An exposed β-strand poses a double chemical problem: its backbone offers hydrogen bonds that water can also supply, and its surroundings demand side chains of matching shape and polarity. The target here, a bacterial LysM domain-containing protein, presented such a strand beside a lysine and a cluster of aromatic rings. All structures and binding outcomes described here were computed, and none was measured in an assay.

Target sequence: MGLQDKYKAVIDAATAQGVSDLLVREQDGVLYIDGTAPSSNAKQQVWDVYESVNPDFRDSDVVMNLSVAAGGEESYTVKSGDNLSKIAKKYPGLSWKDIYEANTDKIKNPDLIQPGWELRIPQK

Starting minibinder, 85 residues: SPIFVKEFPVEKKDGEPLTARYEAYYDPKKRVFFARIELLDKNGNVQFTHDPLQPLKEPLSKKEAKALAKKVLEESKKVVEKYLN

Folding the sequences together gives this model.
Amino acid sequence: MGLQDKYKAVIDAATAQGVSDLLVREQDGVLYIDGTAPSSNAKQQVWDVYESVNPDFRDSDVVMNLSVAAGGEESYTVKSGDNLSKIAKKYPGLSWKDIYEANTDKIKNPDLIQPGWELRIPQK
Amino acid sequence: SPIFVKEFPVEKKDGEPLTARYEAYYDPKKRVFFARIELLDKNGNVQFTHDPLQPLKEPLSKKEAKALAKKVLEESKKVVEKYLN
Repeated sequence: MGLQDKYKAVIDAATAQGVSDLLVREQDGVLYIDGTAPSSNAKQQVWDVYESVNPDFRDSDVVMNLSVAAGGEESYTVKSGDNLSKIAKKYPGLSWKDIYEANTDKIKNPDLIQPGWELRIPQK
Repeated sequence: SPIFVKEFPVEKKDGEPLTARYEAYYDPKKRVFFARIELLDKNGNVQFTHDPLQPLKEPLSKKEAKALAKKVLEESKKVVEKYLN
């Protein structure tokens, strides 16, 4: 059973998130996943899937080399259990207030956000 | 905290100067190495990031982790060079 089968969910997530120049190769028992995500959120979603397949990094059979090029609008899809503070922690240098202020057209109460909302992630 | 940090100037093909900021981290409990290189413009806006993540089969000493950080920096410079050109 190959590593691409074991980590199929990660490869599928990369494709679904629009990772360009995606290169997946196996060498010496290690799966290498390289590519460029269209946003930091897309990269994070691929990383989140990887952590779900390999909790606590207990296996050492994947090397992830993801990049992000600026110039696209960043967005984040709210998941069940999210709050603005948790979301902000995914983006170094951002506070929950930064996200709130970028989305005042949708967020009326910063303590109450709904799963499925697409939030703008300001870049600093 | 990072085990290795380096900043250095780089330049886009059109001559625009950017600052490369590289930080590397090693978690000995999880045996995972990760790093980030960011390219910042003069206003501090991030133009590009590259985030190597590498779980390891055996734990590394501080010396070995720093050596890995330097190796990954050189590999990351190649990715950065491709983006700049």

In the starting model, the binder's fourth strand paired with the target's backbone at M64, L66, V68 and A70, while binder D51 formed a salt bridge with target K43. Each step made one replacement in the current lead, the best design up to that point.

## Step 1: L53I

Binder L53, on the pairing strand, lay against target Y50, F57 and M64. Replacing it with isoleucine led to a predicted loss of binding, and leucine stayed. I53 kept the backbone hydrogen bond to M64 but traded the earlier packing for contact with target W47. Branching nearer the backbone probably redirected the side chain.

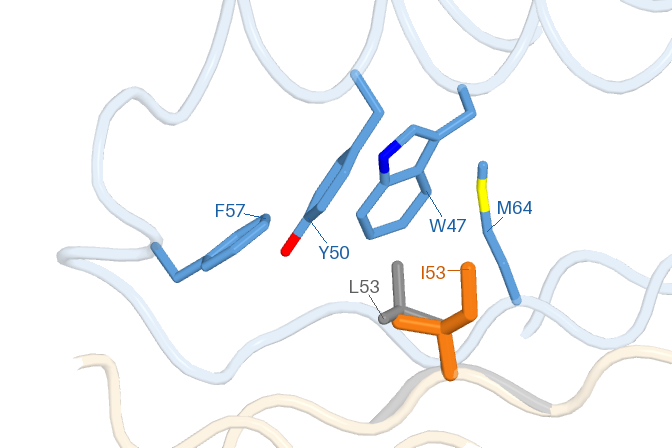
L53I, with the old side chain in gray, the new one in orange, and target W47, Y50, F57 and M64 in blue. These views use one predicted model apiece and draw its polar contacts as dashes; the text goes by what most predictions agree on, which may be fewer bonds.

## Step 2: V79S

V79, in the binder's helix, only grazed target S67. The V79S variant showed essentially unchanged computed binding and was not kept. Serine made no lasting target contact, suggesting that this position contributed little to the interface.

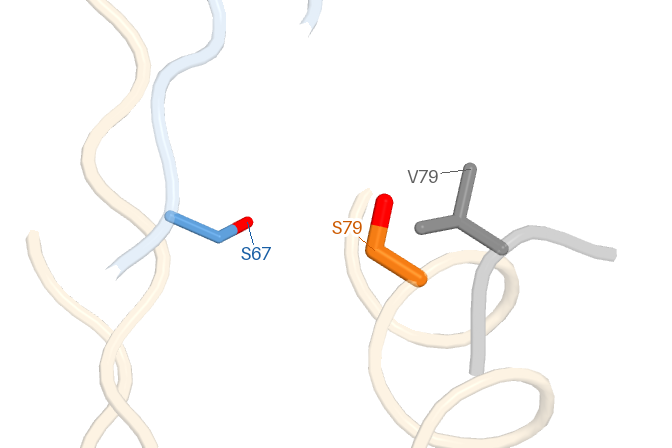
V79S beside target S67.

## Step 3: L56K

Binder L56, in the loop after the pairing strand, had marginal contact with target S60. After L56K, the binder was predicted to bind far more loosely, and leucine was retained. The variant could not be placed reliably on the target. So faint a contact did not explain this, although leucine may have supported the binder's own structure.

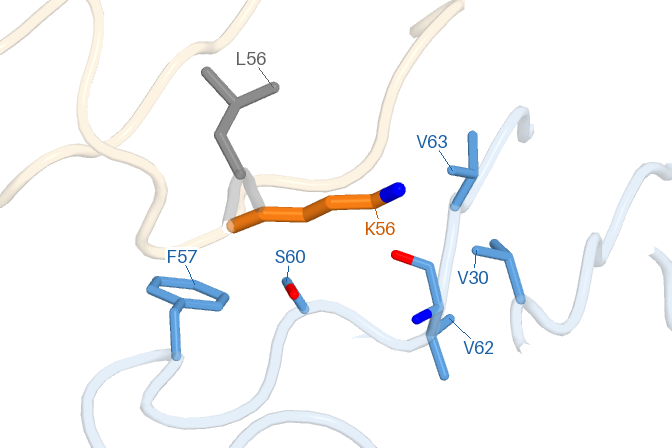
L56K laid onto the earlier design's pose, near target F57, S60, V62 and V63.

## Step 4: L53H

Histidine next replaced binder L53, the neighbor of target Y50, F57 and M64. Set against the current lead, L53H was predicted to outperform it by a wide margin, and took its place. H53 preserved the backbone bond to M64 and nestled against target W47, Y50 and F57, while binder D51 lost contact with W47. A flat ring bearing polar nitrogens plausibly suited aromatic neighbors such as tryptophan and tyrosine, which have polar groups of their own.

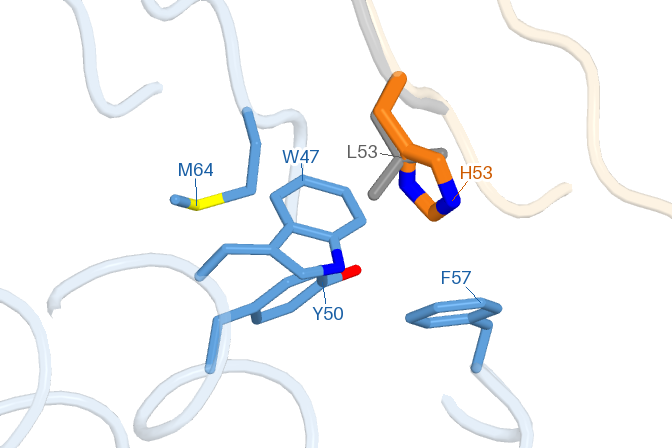
L53H among target W47, Y50, F57 and M64, with the old binder laid onto the new pose.

## Step 5: H53N

Binder H53, seated against target W47, Y50 and F57, was changed to asparagine. The modelled result was a large loss of binding, so histidine stayed. No dependable bound arrangement emerged. Asparagine can mimic some of histidine's hydrogen bonding but lacks its ring, which suggested that polarity alone was insufficient.

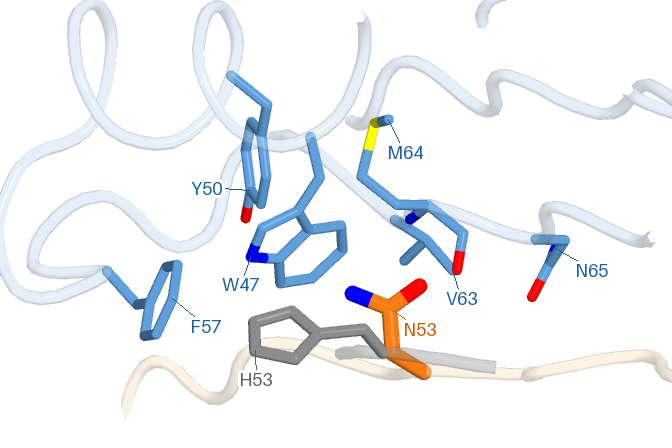
H53N laid onto the earlier design's pose, near target W47, Y50, F57 and M64.

## Step 6: Q54H

Binder Q54, on the pairing strand, rested against target V63. The Q54H variant showed about the same predicted binding and was not adopted. H54 still covered V63, a job that either side chain could apparently do. A hydrogen bond also appeared between binder H53 and target Y50, without evident net benefit.

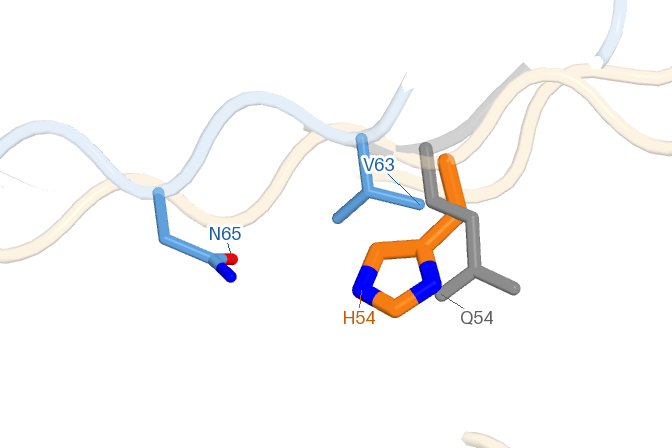
Q54H beside target V63 and N65.

## Step 7: Q54V

Valine then replaced binder Q54 at the same contact with target V63. After this replacement, the binder was expected to bind far more loosely, and glutamine remained. The model gave no trustworthy placement. Since glutamine and histidine both served, the position may have needed reach or polarity that short, branched valine lacked.

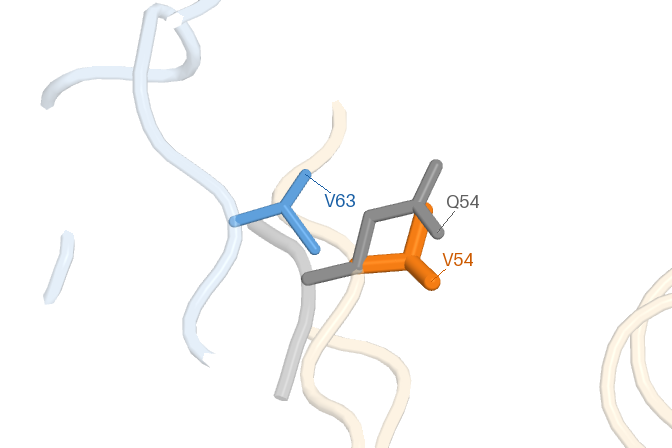
Q54V laid onto the earlier design's pose, beside target V63.

## Step 8: K57Y

Binder K57, a loop residue that only brushed target S60, became tyrosine. In the prediction, K57Y fell far short of the current lead and was dropped. Its position on the target was uncertain, and lysine's slight contact offered no explanation for so large an effect.

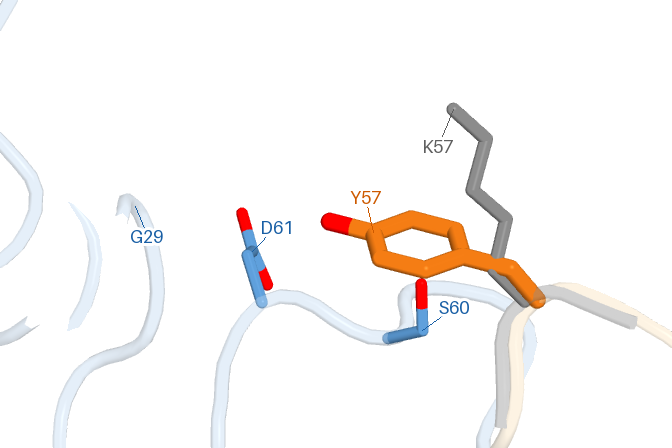
K57Y laid onto the earlier design's pose, near target G29, S60 and D61.

## Step 9: H53V

Valine took the place of binder H53 against target W47, Y50 and F57. The computed result was a large loss of binding, and the replacement was rejected. V53 retained W47, F57 and the backbone bond to target M64 but missed Y50, and binder D51 stopped packing against target K43. Valine was probably too small to span the aromatic cluster.

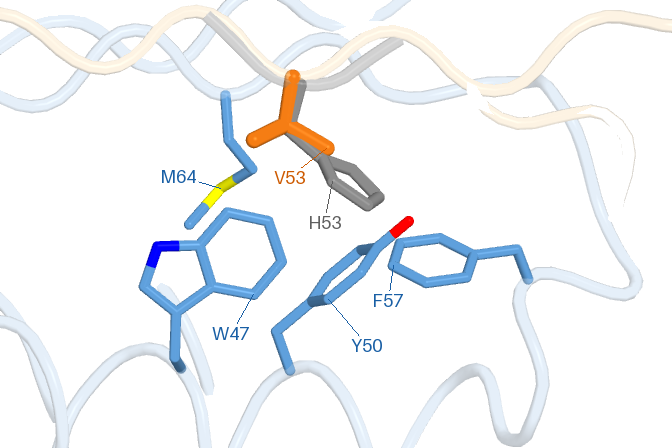
H53V among target W47, Y50, F57 and M64.

## Step 10: F48L

In the current lead, F48 on the pairing strand lay across target S67, V68 and A69. The F48L variant showed little change in modelled binding, and phenylalanine stayed. L48 packed only against A69, while the bond from binder H53 to target Y50 appeared again. A smaller nonpolar side chain seemed adequate here.

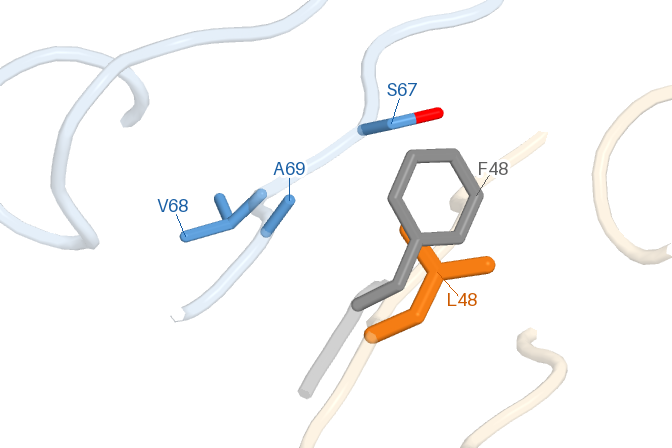
F48L beside target S67, V68 and A69.

## Step 11: H53M

Flexible methionine replaced the binder's H53 ring beside target W47, Y50 and F57. After H53M, the binder was predicted to bind much more loosely, so histidine was kept. Yet M53 touched the same rings, packed against target M64 and held its backbone bond, while binder K30 gained contact with F57. These contacts did not explain the loss, though methionine may have paid a price for its flexibility.

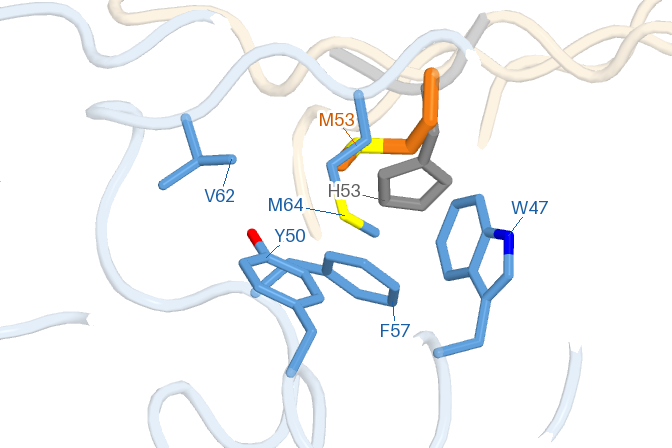
H53M among target W47, Y50, F57, V62 and M64.

## Step 12: H53F

Replacing binder H53 with phenylalanine presented a different ring to target W47, Y50 and F57. Compared with the current lead, H53F was computed to perform far worse and was discarded. F53 kept those partners and the backbone bond to target M64, although binder D51 lost its packing against target K43. Aromatic character alone was apparently insufficient, and histidine's smaller size or its nitrogens may have mattered.

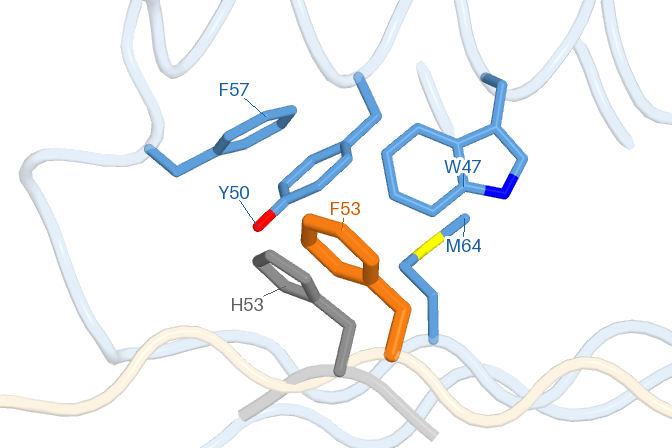
H53F among target W47, Y50, F57 and M64.

## Step 13: T49S

Binder T49, whose backbone was hydrogen bonded to that of target V68, was trimmed to serine. The result was a predicted improvement in binding, and this variant became the current lead. S49 made the same bond, so the contacts left the gain unexplained. Removing a methyl group may have let the paired strands settle more comfortably.

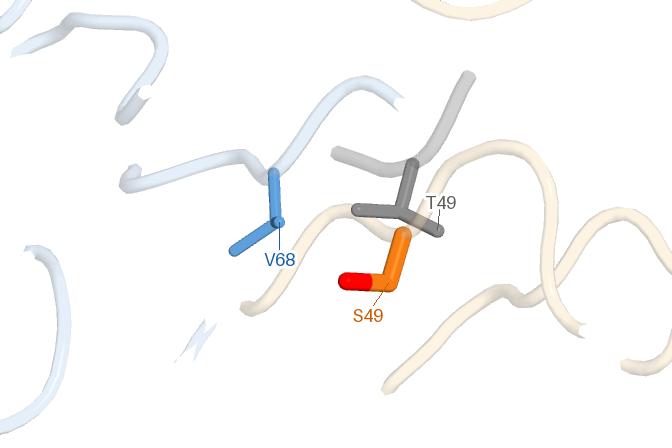
T49S beside target V68.

## Step 14: F48S

Binder F48 now covered target S67 and A69. The F48S variant showed much poorer predicted binding and was set aside. It had no well-defined bound position. Because leucine had been tolerated in the preceding lead, the likely cause was the loss of nonpolar bulk rather than of the ring itself.

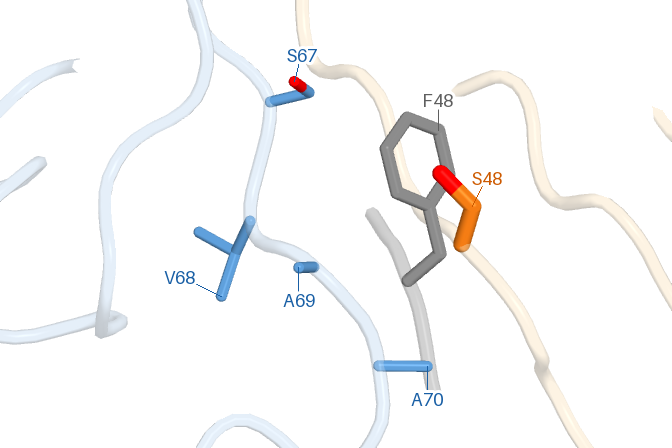
F48S beside target S67, V68, A69 and A70.

## Step 15: P52R

Binder P52 sat within the pairing strand but scarcely met target M64 and N65. After P52R, the binder was predicted to bind more tightly, and the replacement was carried forward. R52 lay against target V63 and hydrogen bonded to N65. Binder H53 gained its bond to target Y50, while binder D51 lost packing against target K43 but kept the salt bridge. Arginine's long stem and polar tip probably helped, as might the removal of proline, which fits strands poorly.

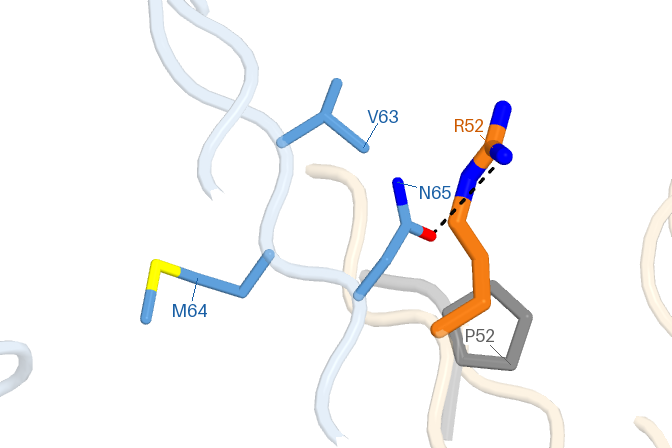
P52R beside target V63, M64 and N65.

## Step 16: R36D

R36, on the binder's third strand, held a positive charge near that of target K43, and aspartate reversed its sign. Against the current lead, R36D was predicted to underperform, so arginine stayed. D36 formed no persistent target contact, and thus no new salt bridge. The contacts did not account for the loss, though arginine may have stabilized the binder's own sheet, where aspartate is generally less favorable.

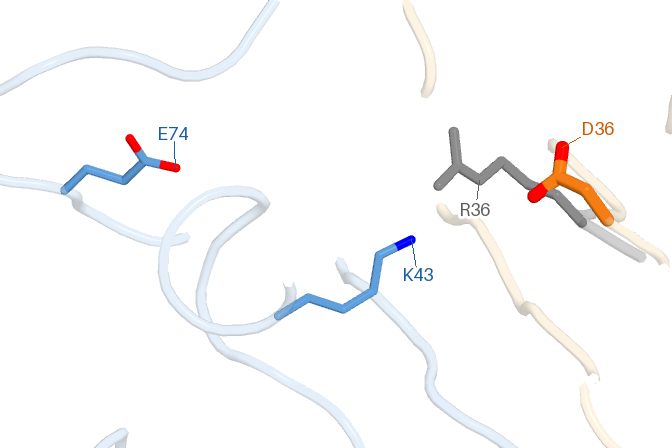
R36D with target K43 and E74.

## Step 17: H53L

Binder H53, now touching target W47, Y50 and F57 and hydrogen bonded to Y50, was returned to leucine. The modelled result was a large loss of binding, and the current lead stood. L53 touched the same rings and kept the backbone bond to target M64, but could not hydrogen bond to Y50. That bond was probably only part of the difference, since histidine had been favored without it in step 4.

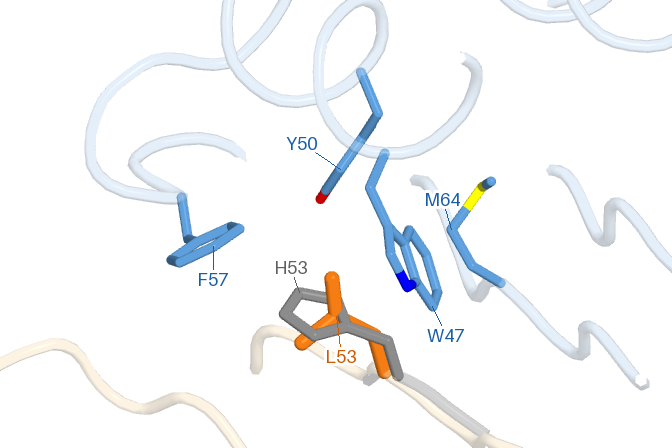
H53L among target W47, Y50, F57 and M64.

## What the predictions favored

The best design carried T49S, P52R and L53H. It had a confidently modelled interface and was predicted to bind far better than the starting design.

Final sequence: SPIFVKEFPVEKKDGEPLTARYEAYYDPKKRVFFARIELLDKNGNVQFSHDRHQPLKEPLSKKEAKALAKKVLEESKKVVEKYLN

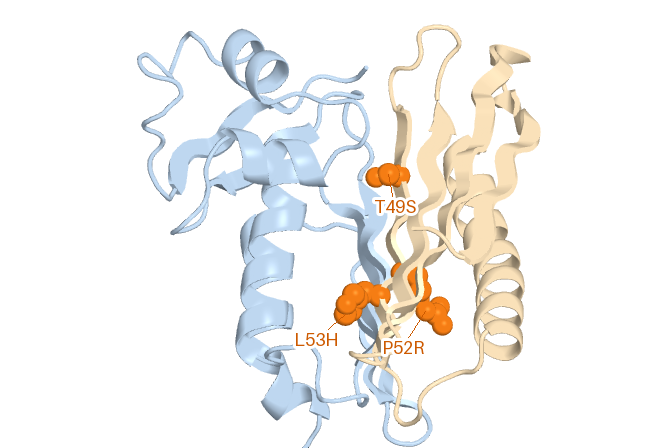
The final complex, with the target in pale blue, the binder in pale orange, and side chains that differ from the start as orange spheres.

The predictions favored a binder that paired along the target's exposed strand, with backbone hydrogen bonds from binder V46, S49, D51 and H53 to target G72, V68, L66 and M64, respectively. The clearest side-chain preference was for histidine at binder position 53, a compact, polar ring facing target W47, Y50 and F57. Aliphatic residues, phenylalanine and asparagine were all disfavored there, even when they made similar contacts.

Elsewhere on the binder's strand, the models preferred nonpolar bulk at 48, serine over threonine at 49, arginine over proline at 52, and glutamine or histidine at 54. Binder D51 paired with target K43, binder H50 met target N65 and S67, and binder V32 and P55 lay against target F57, although no alternatives were tried at these positions.

The predictions argued against serine at binder position 48 and valine at 54. They also disfavored L56K, K57Y and R36D, so neither a faint contact nor an apparent charge repulsion was enough to show that a residue could safely be replaced.